Client: The target is a deazaflavin-dependent oxidoreductase of the nitroreductase family, from Actinomycetes.

Target sequence: MFSLAGMPRVLQQRLINPIVRRAWDWKIPIPGDALLETSGRRTGQPRYTPVCDGLDGDVFWLVSQRGRRADWVRNVEADPHVRVKVGGGPRARWRAGTARLVEDDDPHERQRILARSGFMRRLCLRTSKAMNANPLTVRIDLDPP

Starting minibinder: MRELVRRAIRALRELLDGNPAARETIRALLEEFRRENPFALIQALNDVASDDDPDPETIRDAIEFFEKQLQ

Modelled complex:
Amino acid sequence: MFSLAGMPRVLQQRLINPIVRRAWDWKIPIPGDALLETSGRRTGQPRYTPVCDGLDGDVFWLVSQRGRRADWVRNVEADPHVRVKVGGGPRARWRAGTARLVEDDDPHERQRILARSGFMRRLCLRTSKAMNANPLTVRIDLDPP
Amino acid sequence: MRELVRRAIRALRELLDGNPAARETIRALLEEFRRENPFALIQALNDVASDDDPDPETIRDAIEFFEKQLQ
């Protein structure tokens, strides 16, 4: 269980190390956020990365601020089959899809386009930006529901 | 925020140098970053914290990213 509110930090850390890994896997994304599942390139085990909600029809857009150096991008390069947990709140659903790097997409323009679609998404995208970044667009083509 | 970034760099270097206690420090820093909600920094630290045996390249890439945030 994730909870930063009301629990002393020391107690959270002592209870959490194995539980935090499990609870991270179960995180219900708030509106504007999503959760990306990739296959670990060394282990084959599922890996989970918090991301901004980039859903646009049957495509899910991501921008990596660290480009190809992000661990999840390296996982995608090794195995492009991914899932994203979309929809925000308790109604969030896993959607499977196939990811690919889109090196000729302008990641700054991509983020501006995505940011127009809602306040919570705009907030996530603004907090996802980094100084001196090397951004790279990743496109997930989602399987039919 | 800049102090959290400096602490993250130090902990990541300790992990790269083979100090396993640094893993607990890194996980604690991840929770501090979550409170501030800087998603790019959370993602970078999560690359290391979520892997039971992160390779040195992953650790070095995270260090480089955090160093760029201080420039």

Consultant: All structures and outcomes here are computed predictions, with nothing measured in the lab.

Client: What happens with R35A and F39M?

Consultant: This mutant ranks far better and becomes the working design. In binder helix 3, Phe39 lies against the target's Asp33, Pro50, Val51, Cys52, Cys124 and Ser128. Met39 keeps Pro50, Val51, Ser128 and a backbone hydrogen bond to Thr127, which binder Asn37 now also bonds to. Flexible methionine may fit more easily than a ring. Position 35, in helix 2, has no lasting contact either way, but the credit can't be divided.

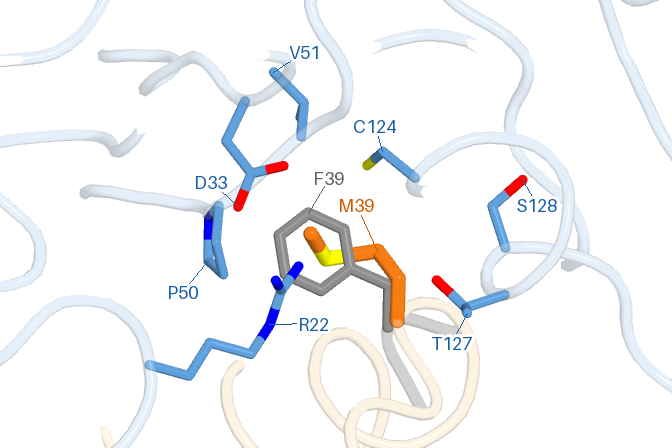
F39M near target Pro50, Val51, Thr127 and Ser128, with the old side chain gray, the new one orange and target residues blue. These views use one predicted model apiece and draw its polar contacts as dashes; the text follows the consensus of the predictions, so the two can differ.

Client: And M39Y with T58D?

Consultant: The pair ranks far worse. Tyr39 restores the phenylalanine's reach and hydrogen-bonds to target Asp33, while binder Asn37 loses its bond to Thr127. In helix 4, Asp58 forms salt bridges with target Arg41 and Arg74, but replaces threonine's hydrogen bond to target Asp71 with a like charge. Either the ring or that repulsion could be responsible.

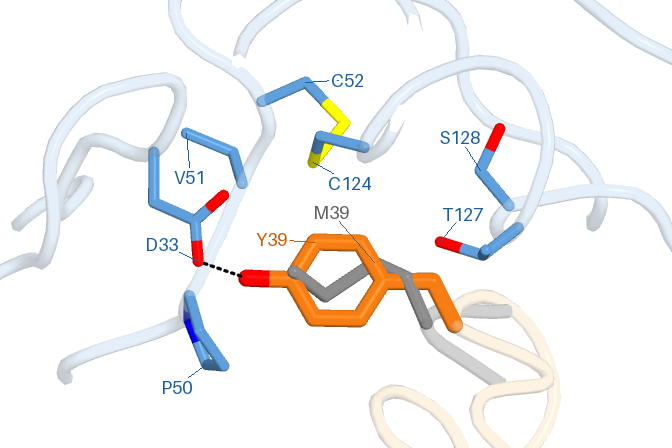
M39Y with target Asp33, Pro50, Cys52 and Cys124.

Client: How about R34K, Q43L, A44L and F65M?

Consultant: It ranks worse. Lys34 gains the target's Trp24 and Asp25, and Met65 stays on Arg66. Leu43 rests on Trp24 and Pro50 but cannot make glutamine's hydrogen bond to the Pro50 backbone, and Leu44 only grazes Arg66, where alanine sat snugly. The binder shifts, pulling its Met39 off Pro50 and Val51, so the helix 3 edits may unseat it.

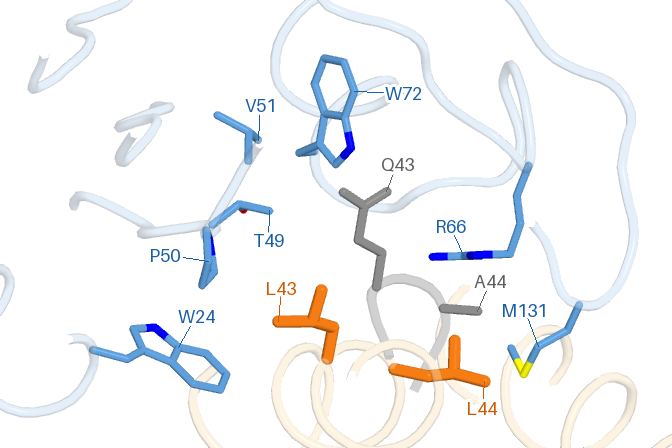
Q43L and A44L with target Trp24, Pro50 and Arg66.

Client: What do A40L, N46M, D61Q and F65D do?

Consultant: They rank far worse, leaving no reliable placement for the binder. In the working design, Ala40 sits against target Gln65 and Ser128, Asn46 hydrogen-bonds to the Tyr48 backbone, Asp61 pairs with Arg69 and Arg74, and Phe65 covers Arg66 and Ala130. Losing a hydrogen bond, a charge and a ring while adding bulk at 40 offers several possible causes.

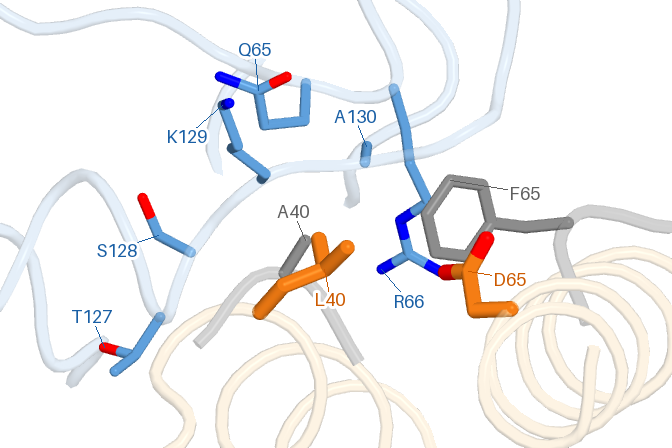
A40L and F65D with target Gln65, Arg66, Ser128 and Ala130.

Client: Suppose A40L comes with R34Y.

Consultant: That also ranks far worse, with no trustworthy complex. Binder Arg34 has no regular partner to lose, whereas Ala40 nestles against the target's Gln65 and Ser128. Leucine at 40 recurs from the previous mutant, suggesting that a large greasy side chain suits this polar spot poorly.

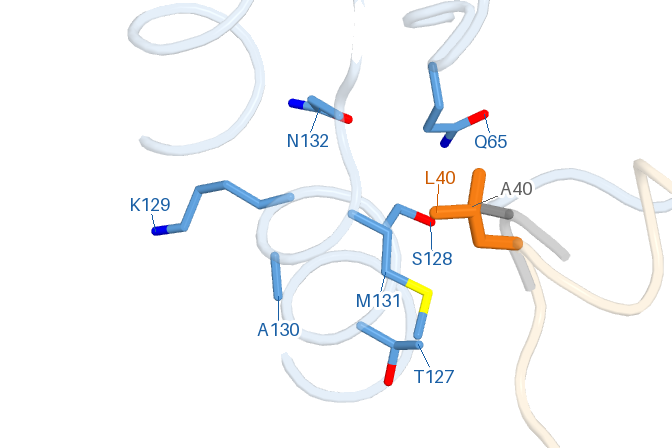
A40L with target Gln65, Ser128 and Lys129.

Client: What about D47A and Q71S?

Consultant: The mutant ranks far worse, and its position on the target is uncertain. The binder's Asp47, in helix 3, makes a salt bridge with target Arg66 and hydrogen bonds involving Arg47 and the Asp71 backbone. Binder Gln71, at the chain's end, just brushes Met131 and Asn132. Removing the well-connected carboxylate is the likelier cause.

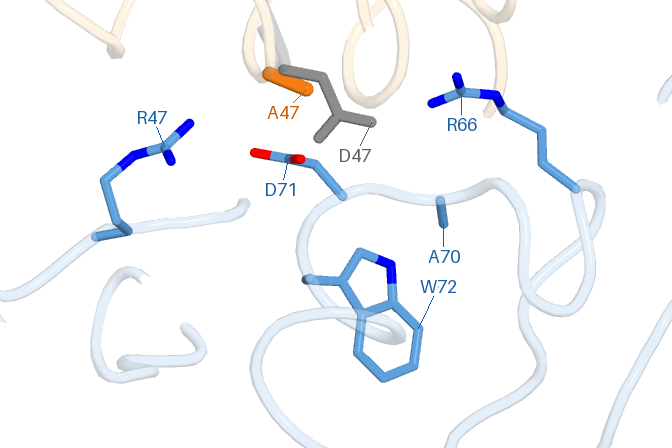
D47A laid onto the earlier design's pose, with target Arg47, Arg66 and Asp71.

Client: How do R34Y, N37G, A40D and A62S fare?

Consultant: These rank better, and all are carried into the working design. Tyr34 lies across the target's Val20, Trp24 and Pro50, a hydrophobic patch that arginine left unused. Asp40 keeps Gln65 and hydrogen-bonds to Ser128 and its backbone, while binder Glu31 gains a salt bridge with Arg21. Gly37 and Met39 no longer bond to target Thr127, and position 62 still only skims Arg66. Tyr34 and Asp40 plausibly drive the gain, though neither is isolated. Tyrosine's acceptability here also strengthens the earlier suspicion of Leu40.

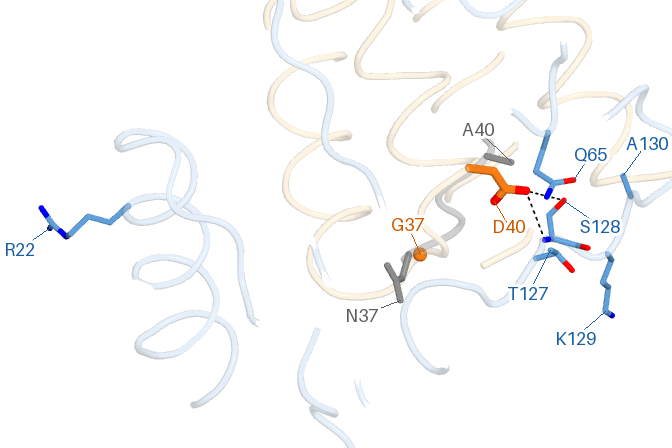
A40D and N37G with target Gln65, Thr127 and Ser128.

Client: What comes of D55E and K68E?

Consultant: The ranking is about the same, so the working design stays. In the binder's loop, Glu55 keeps aspartate's salt bridge with target Arg42 and adds Arg41. In helix 4, Glu68 turns lysine's repulsion with target Arg69 into attraction. Binder Glu31 loses some contact with Arg21, but the contacts don't clearly explain why the new pairings bring no gain.

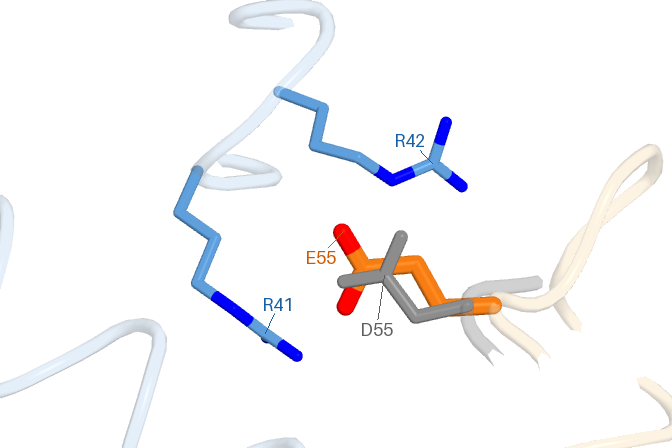
D55E with target Arg41 and Arg42.

Client: And E31D, Y34F, D51I and S62F?

Consultant: Far worse is how they rank, with no dependable binding mode. Asp31 shortens the side chain that reaches target Arg21, and Phe34 drops the hydroxyl from the ring on Trp24. Ile51 removes a loop charge paired with target Arg42 and Arg47, and Phe62 adds bulk near Arg66. No single edit can be blamed.

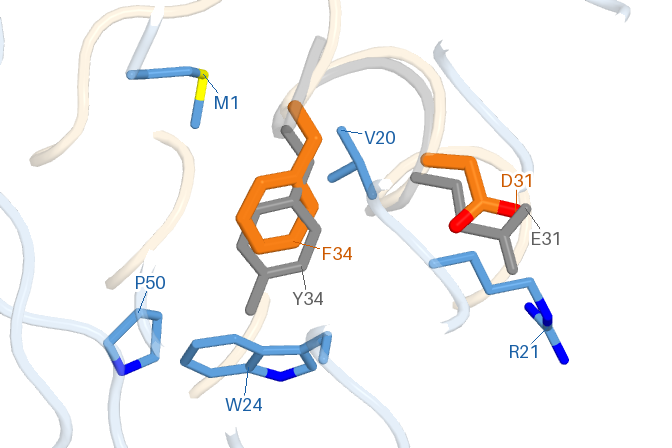
Y34F and E31D laid onto the earlier design's pose, with target Val20, Arg21 and Trp24.

Client: What about M39L with D55Q?

Consultant: This one ranks worse. Leu39 keeps target Pro50, Val51 and Cys52 but misses Cys124, which methionine reaches. Gln55 still touches target Arg42, without the salt bridge. Binder Glu31 also loses Arg21, and Gln43 its hydrogen bond to Trp72. Shorter reach at 39 and lost charge at 55 could both contribute.

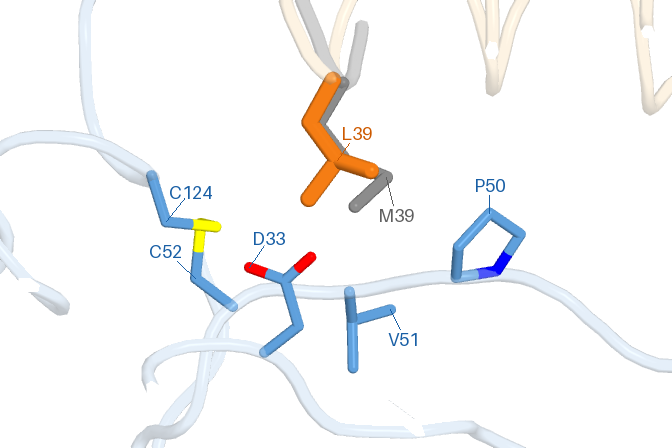
M39L with target Pro50, Val51, Cys52 and Cys124.

Client: And if the edits are Q43V and A44W?

Consultant: The mutant ranks far worse and finds no convincing pose. Binder Gln43 lies on target Thr49 and hydrogen-bonds to Trp72 and the Pro50 backbone, which valine's side chain cannot do. Tryptophan probably also overfills the space where Ala44 meets target Arg66.

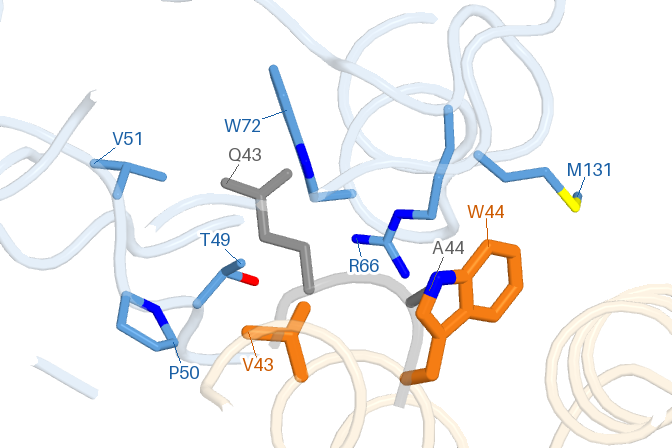
Q43V and A44W with target Thr49, Pro50, Arg66 and Trp72.

Client: How does A44V with D51L compare?

Consultant: It ranks worse. Val44 touches target Arg66 as alanine does. Leu51 stays against target Arg47 but gives up aspartate's salt bridges to Arg42 and Arg47, and binder Asp47 loses its backbone bond to that same Arg47. The charge at 51 seems worth having even near the target's acidic Asp71, although valine's bulk may share the blame.

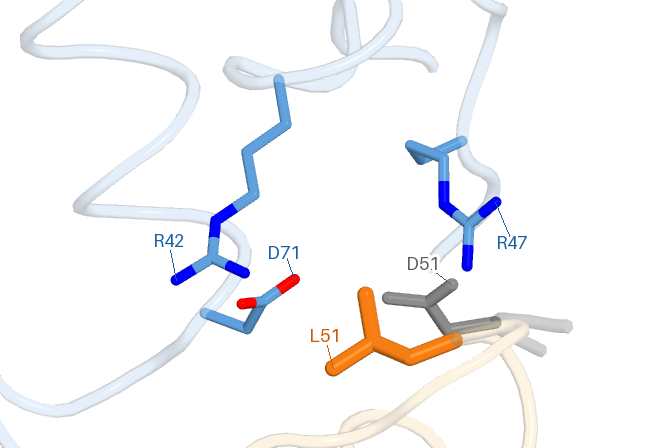
D51L with target Arg42, Arg47 and Asp71.

Client: What do D51W and D55E give?

Consultant: They rank worse too. Trp51 spreads over target Gly40, Arg42, Arg47 and Asp71, and hydrogen-bonds to Asp71, but aspartate's salt bridges are gone. Glu55 keeps the pairing with Arg42. Since D55E appeared earlier without a penalty, Trp51 is the likelier cause: broader contact apparently cannot replace charge here.

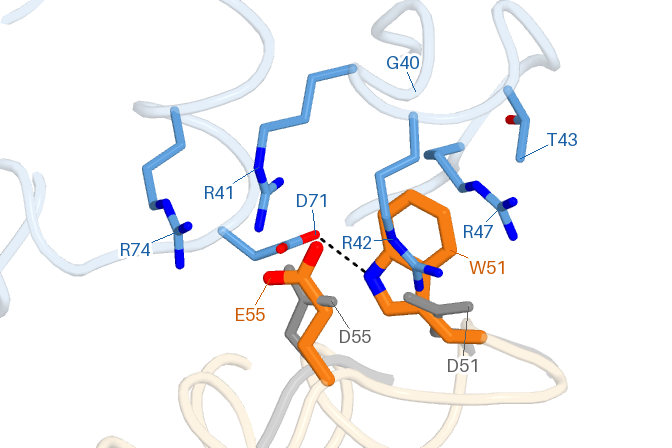
D51W and D55E with target Gly40, Arg42, Arg47 and Asp71.

Client: And D55E alongside A35F?

Consultant: The ranking is essentially unchanged, and neither edit is kept. Binder Ala35 hardly reaches target Leu4 and Asn17, whereas Phe35 settles against Ile16, Asn17 and Val20. Glu55 pairs with both Arg41 and Arg42. The contacts leave unexplained why this extra coverage earns nothing.

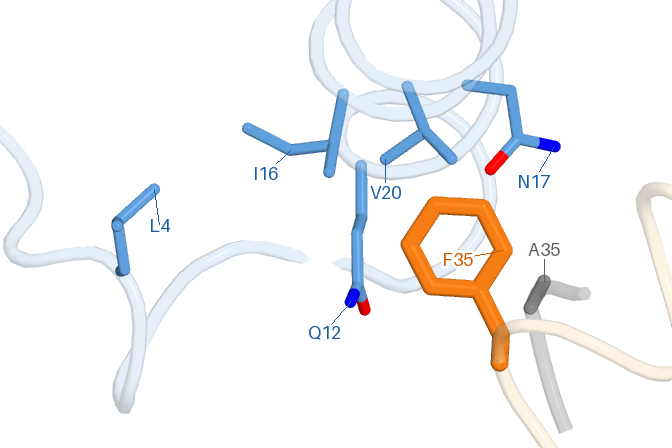
A35F with target Ile16, Asn17 and Val20.

Client: What happens with Y34L, M39I, A44Y and D47Y?

Consultant: This mutant ranks far worse. The binder takes a different pose, with Leu34 keeping target Val20 and Trp24 but losing Pro50, and Ile39 leaving the Pro50 patch for Thr127. Tyr44 moves from Arg66 to Pro50, and Tyr47 abandons aspartate's polar network for Asp33, Ala34, Leu35 and Pro50. The large rings probably prevent helix 3 from seating as before.

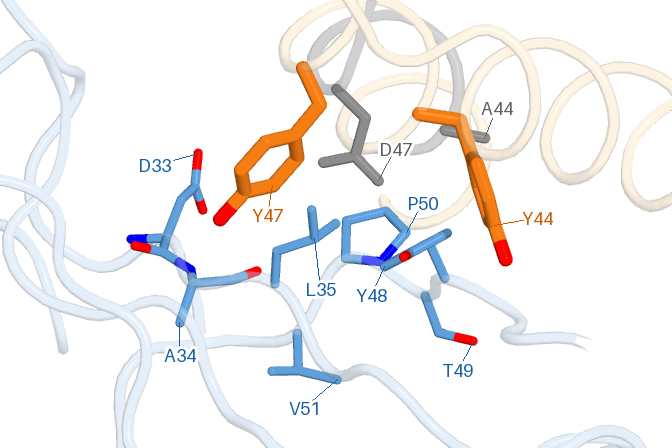
D47Y and A44Y with the old binder laid onto the new pose, near target Asp33, Leu35 and Pro50.

Client: How about D40L, A44W, D61Y and E64F?

Consultant: They rank far worse, and the complex cannot be modelled reliably. Leu40 removes the side chain that hydrogen-bonds to target Ser128, and Trp44 adds bulk at Arg66. In helix 4, aromatic rings replace Asp61, which pairs with target Arg69 and Arg74, and Glu64, which pairs with Arg69. Each is a plausible cost.

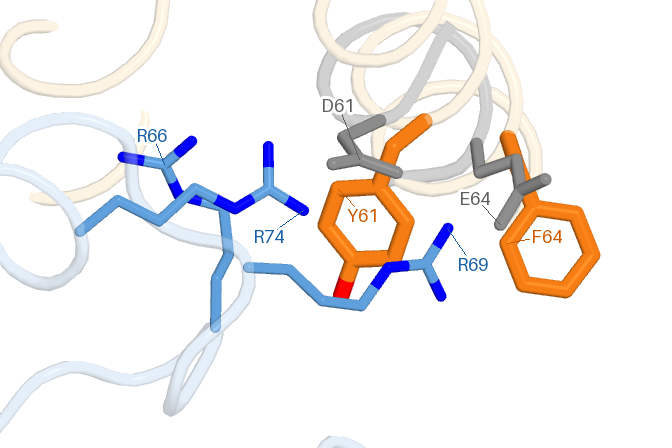
D61Y and E64F laid onto the earlier design's pose, with target Arg66, Arg69 and Arg74.

Client: And E31R, I42T, T58S and K68Q?

Consultant: The mutant ranks about level with the working design, which stays. Arg31 trades a salt bridge with target Arg21 for one with Asp25, while binder Glu32 takes over Arg21. Position 42 remains only lightly on Pro50, Ser58 keeps the hydrogen bond to target Asp71, and Gln68 removes the repulsion with Arg69. Interactions seem mostly preserved or exchanged.

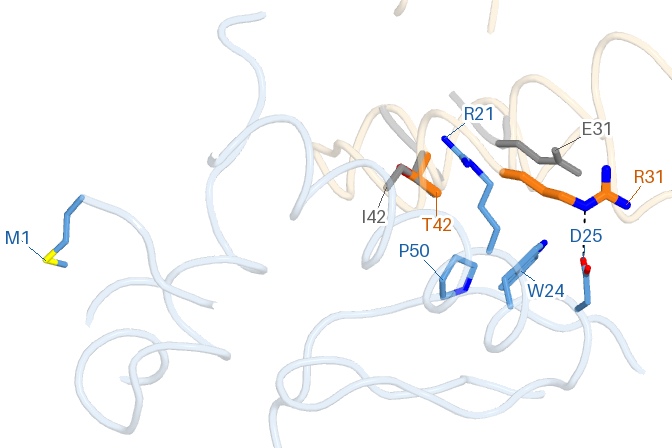
E31R and I42T with target Arg21, Asp25 and Pro50.

Client: Which design is best overall?

Consultant: The one carrying R34Y, R35A, N37G, F39M, A40D and A62S. It ranks far better than the start, and its interface is predicted with confidence.

Final sequence: MRELVRRAIRALRELLDGNPAARETIRALLEEFYAEGPMDLIQALNDVASDDDPDPETIRDSIEFFEKQLQ

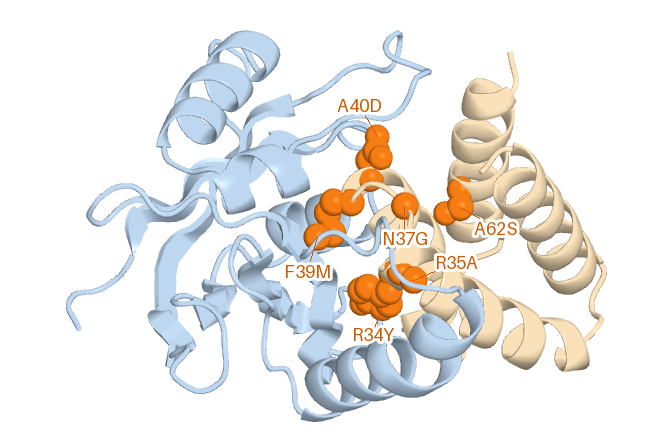
The final complex, with the target pale blue, the binder pale orange and side chains that differ from the start as orange spheres.

Client: What does this target want from a binder?

Consultant: The predictions favor a hydrophobic patch joined to a polar, acidic face, though the edits come in groups, so individual roles are inferred. The binder's Tyr34 covers target Val20, Trp24 and Pro50, and flexible Met39 reaches from Pro50 to Cys124. Helix 3 does best with Asp40 bonding to target Ser128, Gln43 and Asn46 bonding to the target's backbone, and a small Ala44 against Arg66.

Acids at binder positions 47, 51, 55, 61 and 64 meet the target's Arg42, Arg47, Arg66, Arg69 and Arg74, with the clearest support for Asp47 and Asp51. Position 55 accepts either acid, position 58 suits a small hydroxyl side chain, and 31, 35 and 68 appear tolerant.

The predictions disfavor leucine at 40, larger side chains at 44, and hydrophobic replacements for Gln43, Asp47 or Asp51. Extra salt bridges or broader contact do not by themselves bring better predicted binding.